Side-chain swaps in a nanobody modelled against a bacterial DUF3501 domain-containing protein

Target sequence: MKPVDRSELLDYVTYGEQRDEIRTAALRAKSVRRILVGEHFTFLFENRETVRYQIQEMMRAEQIVKEGDIQHELDTYNELIHPRGTLGCTLLIGIDDEAERDEKLRAWIGLNESIYAKMPDGSLVRPTWDPRQVGEGRLSSVQYLTFRLGDEAPTAIGIEMPGAESETELSKSQRDALRRDLTED

Starting nanobody: QVQLVESGGGLVQAGGSLRLSCAASGFTFRLSVMAWYRQAPGKEREWVAAIVIFVGETRYADSVKGRFTISRDNAKNTVYLQMNSLKPEDTAVYYCNVEAKGFYTPSKNYWGQGTQVTVSA

A model of the two together, with the target as the first chain:
Amino acid sequence: MKPVDRSELLDYVTYGEQRDEIRTAALRAKSVRRILVGEHFTFLFENRETVRYQIQEMMRAEQIVKEGDIQHELDTYNELIHPRGTLGCTLLIGIDDEAERDEKLRAWIGLNESIYAKMPDGSLVRPTWDPRQVGEGRLSSVQYLTFRLGDEAPTAIGIEMPGAESETELSKSQRDALRRDLTED
Amino acid sequence: QVQLVESGGGLVQAGGSLRLSCAASGFTFRLSVMAWYRQAPGKEREWVAAIVIFVGETRYADSVKGRFTISRDNAKNTVYLQMNSLKPEDTAVYYCNVEAKGFYTPSKNYWGQGTQVTVSA
Repeated sequence: MKPVDRSELLDYVTYGEQRDEIRTAALRAKSVRRILVGEHFTFLFENRETVRYQIQEMMRAEQIVKEGDIQHELDTYNELIHPRGTLGCTLLIGIDDEAERDEKLRAWIGLNESIYAKMPDGSLVRPTWDPRQVGEGRLSSVQYLTFRLGDEAPTAIGIEMPGAESETELSKSQRDALRRDLTED
Repeated sequence: QVQLVESGGGLVQAGGSLRLSCAASGFTFRLSVMAWYRQAPGKEREWVAAIVIFVGETRYADSVKGRFTISRDNAKNTVYLQMNSLKPEDTAVYYCNVEAKGFYTPSKNYWGQGTQVTVSA
């Protein structure tokens, strides 16, 4: 996928007039790109439509009009957009209890190395991430991951770490959505 | 310097509403997780709600779901907690928390000083 371009963004007044329709489409796109694994893990895949929507929502909410500020939003959110065959993914780790959250995030410091995408041929693909994201002794509740999948969507996303083992099969609609994103020029 | 300043606490009758604010600075707001916690006298501090700023995902404790709304509104570095249908059990000091993070940095947690919420029967 190519980065979202400035020319694709509506000003926040024009966006407000079209918002209900744009939002409905974007929420549908996001819903098939959300993969729940186990009790605590949410994998969120983004594409050009969901990124454009998020940028425009921020521009509307904060009434952003200066071109430099708009470009800053573009640059920030375009970090999620990757070339053909690669997807950006935001991993969320949801643990409500503070003591449990602190305990598990310390125990799970190596989590990213245990994540896999299962491919149609049965092979496993591991994500990559910038190692500077992982601190000493405690995992962040948000991880920014990259999956180099090629032209095929995974059939499952899983975690093989003892104490957090889980796997979720993707629905047909989820696989179709990710395949479309992976094959977009 | 990371700074978190809570405001909006006060005394309210049961069934009433309050809006808490947390003004934040000194970190990359867009990539952070913001949360509200509360601590009643003699109890452990408990999580109330969180928002992952970057993707807009929100989560709520079961005890406040449907009554409280965490949001990001009107200011680039401010998070709100709209508290409706307040109960005496909601009486606590409410703390703003940030898990400050970047694409290329690990997270660090910072806490505000807290704001008192008192709900009378």

The site combined a hydrophobic patch on the target's strands (L44, L92, V142, Y144), a neighbouring helix (T76, Y77, E79, L80), and charged residues including D96, E98, R101 and R138. Numbering runs sequentially along each chain, without an antibody scheme. All structures and binding effects described here, however plausible, were computed and not measured. Each variant was compared with the baseline, the best design up to that point, and swaps always refer to the nanobody.

The first variant combined F54->H in CDR2 with E99->D in CDR3. F54 had lain against target T76, Y77, L80 and Y144, while E99 had paired with target R101 and hydrogen-bonded to S141. The calculation strongly disfavored the variant, which had no reliable docked position. A more polar ring or a shorter acid could each have been responsible.

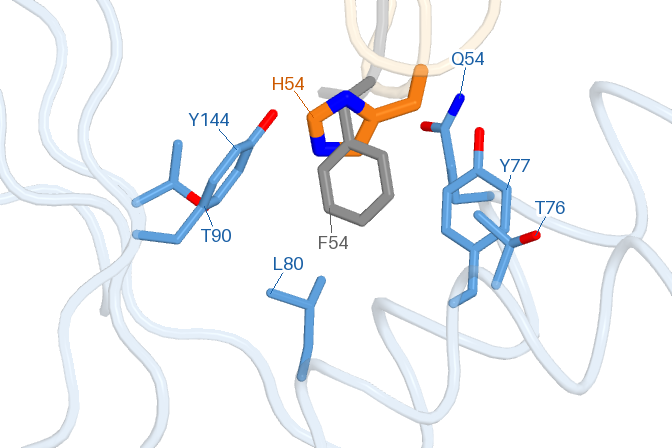
F54->H overlaid on the earlier pose near target T76, Y77, L80 and Y144, with the old side chain gray, the new one orange and target residues blue. These views use one predicted model apiece and draw its polar contacts as dashes; the description keeps to bonds found in a majority of the models.

F54->L changed the same ring, alongside N109->D in CDR3, where the asparagine had only grazed target R101 and R138. This variant outperformed in silico and became the baseline. In a shifted pose, L54 kept contact with target T76, L80 and Y144, and its backbone hydrogen-bonded to Y77. D109 formed salt bridges with both arginines, despite lying near target D102. Either the leucine's fit or the added charge may have helped.

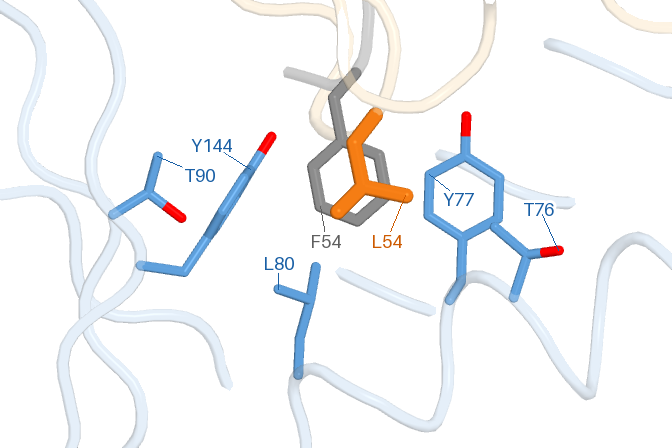
F54->L beside target T76, Y77, L80 and Y144.

G56->T and R59->S both fell in CDR2. G56 had brushed target Q54, and R59 had formed a salt bridge with target D96. Predicted binding was essentially unchanged, so the baseline stayed. T56 hydrogen-bonded to target Q54 and Y77, while S59 made no lasting contact. Gains and losses may have cancelled, or neither mattered much.

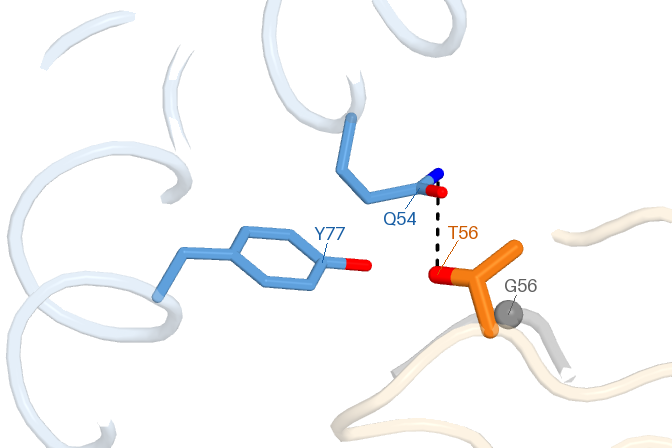
G56->T beside target Q54 and Y77.

L54->A trimmed the side chain touching target T76, L80 and Y144, and S107->R enlarged a CDR3 residue that had met target S140 and the R138 region through a backbone hydrogen bond. The pair was expected to hurt badly, and no dependable complex emerged. Lost hydrophobic contact and a positive charge near target R138 were both plausible causes.

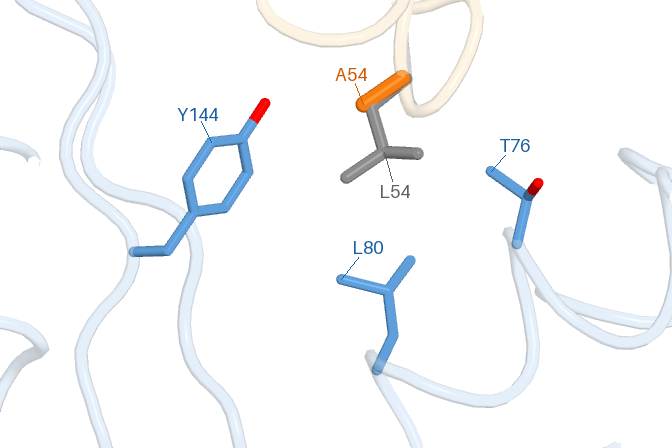
L54->A overlaid on the earlier pose near target T76, L80 and Y144.

L54->G removed that same side chain entirely, again with S107->R beside target R138 and S140. It too underperformed in silico by a wide margin, without a credible pose. Because both variants shared the arginine, they could not separate its cost from that of shrinking position 54.

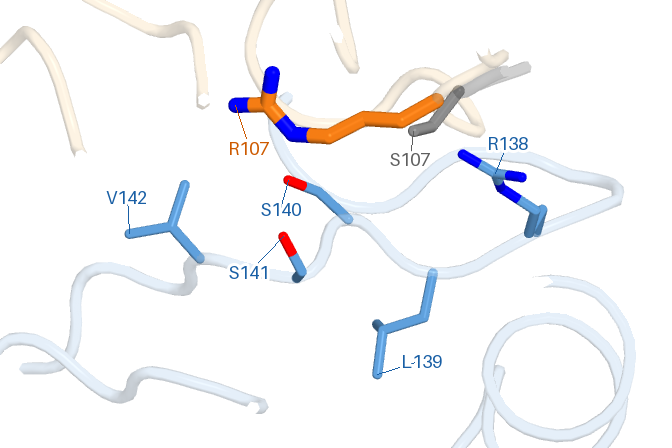
S107->R overlaid on the earlier pose near target R138, S140 and V142.

R30->N replaced a CDR1 residue resting on target T76, and K108->Y a CDR3 residue at the fringe of target R138. Binding was predicted to weaken sharply, and the nanobody could not be placed with confidence. Both swaps removed positive charge, perhaps a drawback against this acid-rich target, but the sparse contacts did not explain so large an effect.

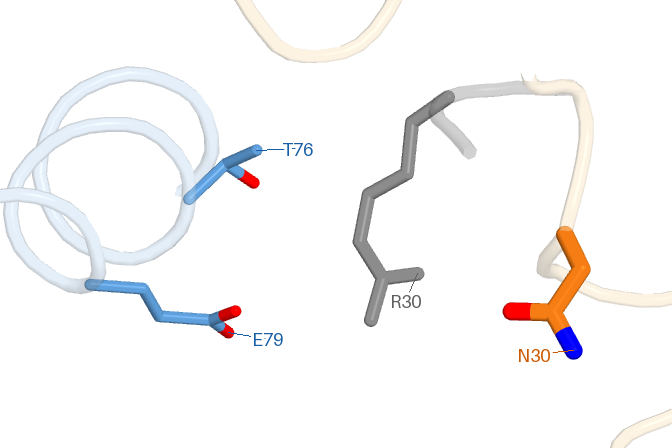
R30->N overlaid on the earlier pose near target T76 and E79.

V52->D altered a CDR2 residue lying on target L92 and V142, while K108->E reversed the charge near target R138. The calculation heavily disfavored this combination and gave no trustworthy pose. Burying a carboxylate against hydrophobic side chains is usually costly, although the lysine's loss may also have contributed.

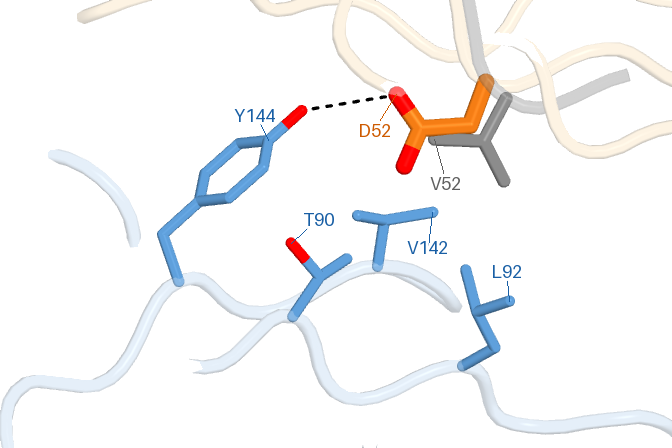
V52->D beside target L92, V142 and Y144.

V33->T added a hydroxyl to a CDR1 residue touching target V142, and K108->D put a shorter acid in place of the lysine near target R138. A large loss of binding was predicted, again with no settled pose. Every variant lacking K108 had fared this way, suggesting a role beyond its slight contact, though it was never swapped alone.

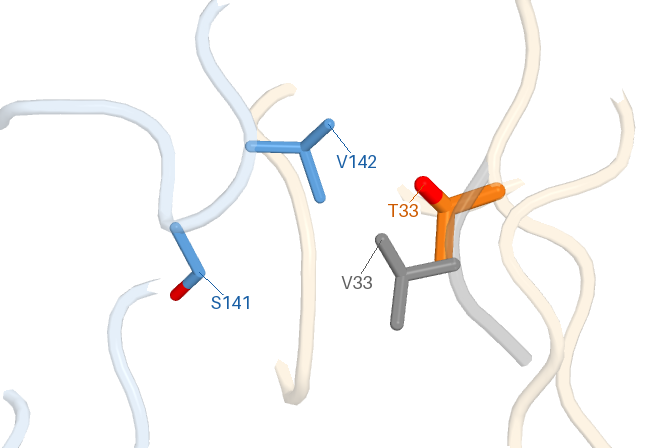
V33->T beside target S141 and V142.

L31->Y in CDR1 came with K101->P in CDR3. L31 had leaned on target Y144, and K101 had hydrogen-bonded to the backbone of target R132. The swaps were expected to help, and both were carried forward. Y31 stayed against target Y144, with a backbone hydrogen bond to it, and also hydrogen-bonded to E79, while P101 met target Q133. A longer side chain able to reach the acid probably suited position 31, and proline may have stiffened CDR3.

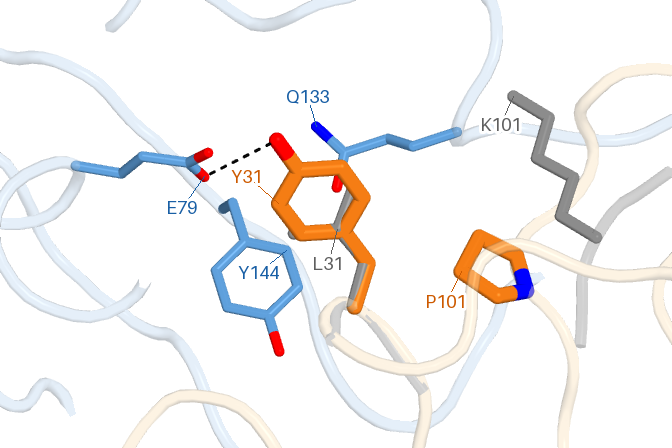
K101->P and L31->Y near target E79, Q133 and Y144, with the old binder overlaid on the new pose.

G56->R and Y104->G changed residues with only glancing contacts, to target Q54 and R132 respectively. The calculation favored the variant, making it the new baseline. R56 still only skimmed target Q54, and G104 had no stable partner, so the contacts did not account for the gain.

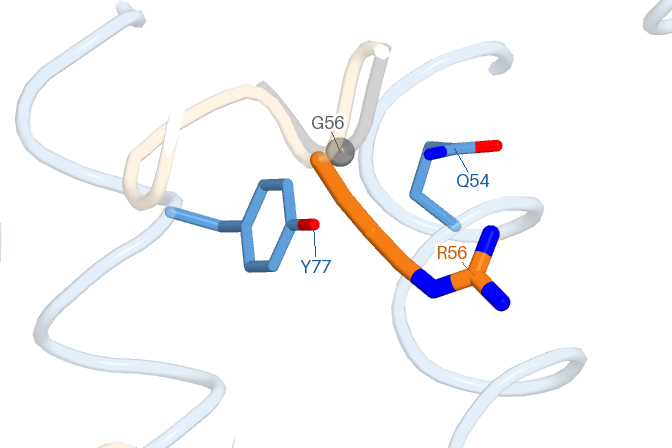
G56->R beside target Q54 and Y77.

P101->D was paired with S107->R. By then P101 lay loosely by target Q133 and S140, and S107 by target G135, E136 and R138. The variant underperformed in silico and was set aside. R107 lay against target R138 and hydrogen-bonded to the backbone of Q133, but D101 held no contact, and nanobody F103 lost its backbone hydrogen bond to target R132. The pair may have disturbed the shape of CDR3.

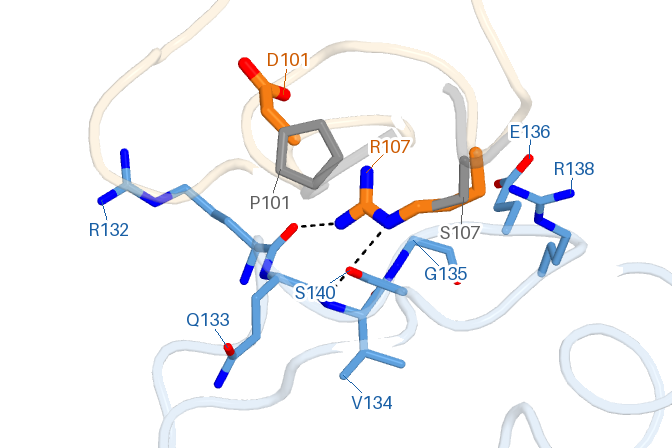
S107->R and P101->D near target R132, Q133 and R138.

R30->F replaced an arginine now paired with target E79, and L54->E a leucine resting on target Y144. The calculation disfavored them severely, leaving no convincing complex. The likely reasons were a forfeited salt bridge and an acid introduced into a largely hydrophobic spot near target E79.

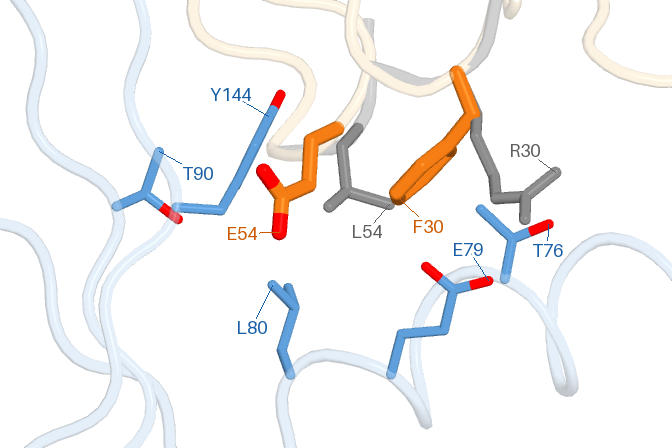
L54->E and R30->F overlaid on the earlier pose near target E79, L80 and Y144.

V33->T, at the contact with target V142, was next combined with D109->N. D109 had bridged target R101 and R138 while lying near the acids E98 and D102. The variant performed about equally in silico, and the baseline was retained. T33 and N109 made only faint contacts. Losing the salt bridges may have been offset by relief from repulsion, and the tolerance of T33 here pointed to K108->D as the likelier cause of the earlier loss.

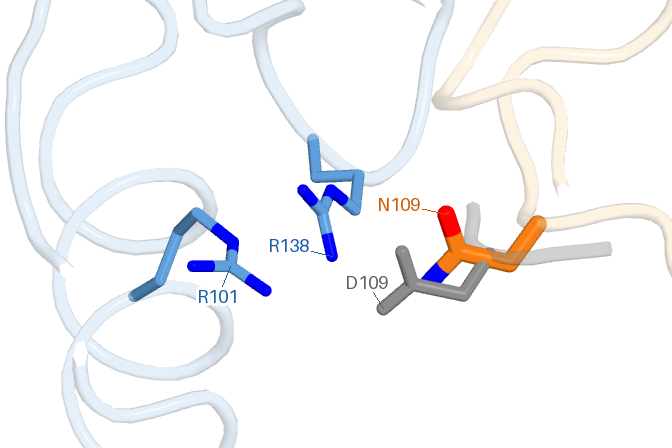
D109->N beside target R101 and R138.

R59->L accompanied the same D109->N, replacing residues paired with target D96 and with target R101 and R138, respectively. Once more the calculation showed no real preference, and neither swap was kept. L59 found no steady partner, and nanobody W47 left target D96. These salt bridges appeared dispensable, which hinted that L54 had mattered more than D109 when they entered together.

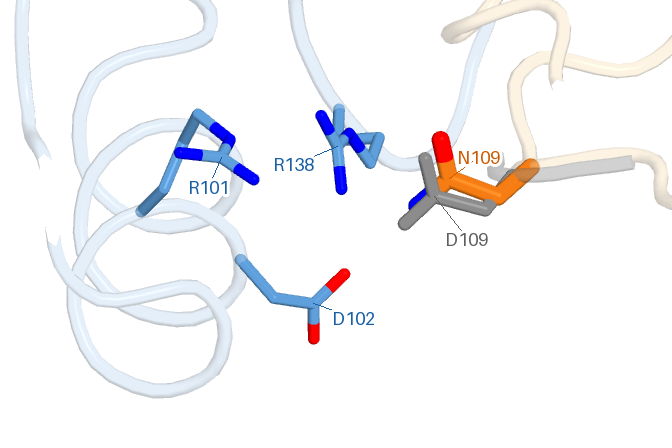
D109->N beside target R101, D102 and R138.

L54->A shortened the residue on target Y144, and F103->Y added a hydroxyl to a CDR3 ring lying along target D130, R132 and Q133. Binding was predicted to weaken, so the baseline stood. A54 still touched target Y144, and Y103 kept the ring's contacts and the backbone hydrogen bond to target R132. The contacts offered no clear explanation, though reduced hydrophobic bulk at 54 would fit the earlier truncations.

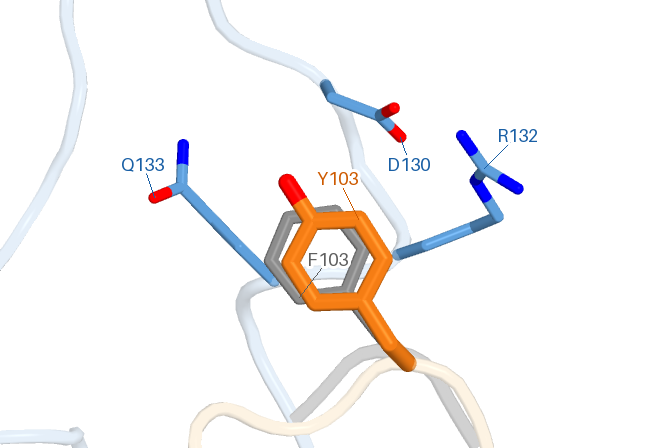
F103->Y beside target D130, R132 and Q133.

Y31->R and V52->F changed a tyrosine touching target E79 and Y144 and a valine on target L92 and V142. Together they were predicted to strengthen binding, and both were adopted. R31 formed a salt bridge with target E79 while staying against Y144, and F52 extended the valine's contacts to target S141. Complementary charge and fuller coverage of the hydrophobic patch probably helped, in unknown shares.

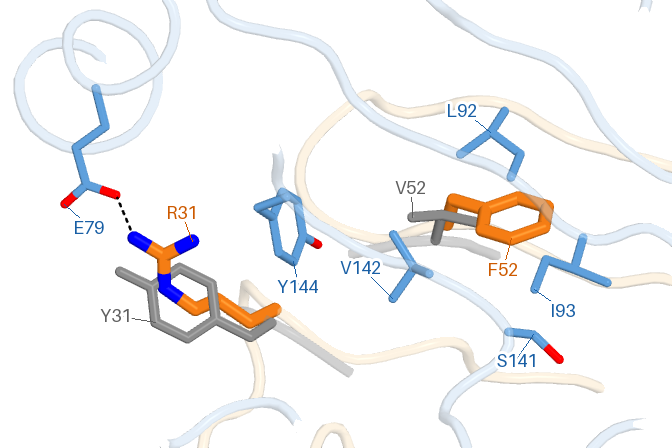
V52->F and Y31->R near target E79, L92, V142 and Y144.

This variant was the best overall and far outperformed the start in silico, with a confidently modelled interface. It carried L31->R, V52->F, F54->L, G56->R, K101->P, Y104->G and N109->D.

Final nanobody: QVQLVESGGGLVQAGGSLRLSCAASGFTFRRSVMAWYRQAPGKEREWVAAIFILVRETRYADSVKGRFTISRDNAKNTVYLQMNSLKPEDTAVYYCNVEAPGFGTPSKDYWGQGTQVTVSA

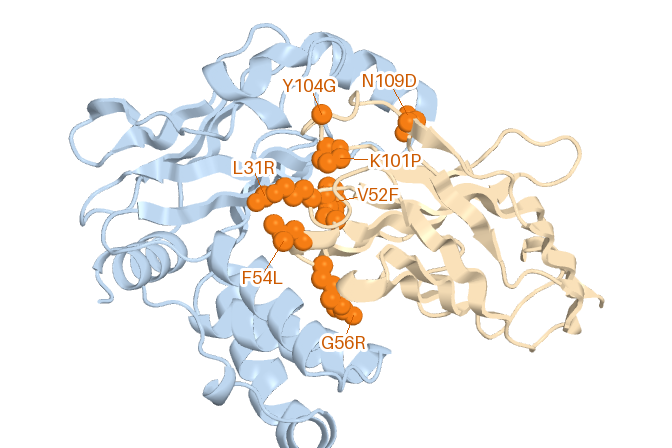
The final complex, with the target pale blue, the nanobody pale orange and side chains that differ from the start as orange spheres.

Since swaps always came in pairs, the preferences at single positions remained inferences. The predictions favored a hydrophobic centre, with nanobody F52 on target L92 and V142 and L54 on target L80 and Y144, flanked by arginines at 30 and 31 facing target E79. In CDR3 they favored designs with proline at 101 and with E99, S107 and K108 retained, while F103 lay along target D130, R132 and Q133. Framework Y37, R45 and W111 met target E98 in the final model but were never varied. The charges at 59 and 109 seemed optional, and the benefit of the R56 and G104 pair went unexplained. The changes to avoid, by these predictions, were an acid at 52, a very small or polar residue at 54, arginine at 107, and removal of R30 or K108.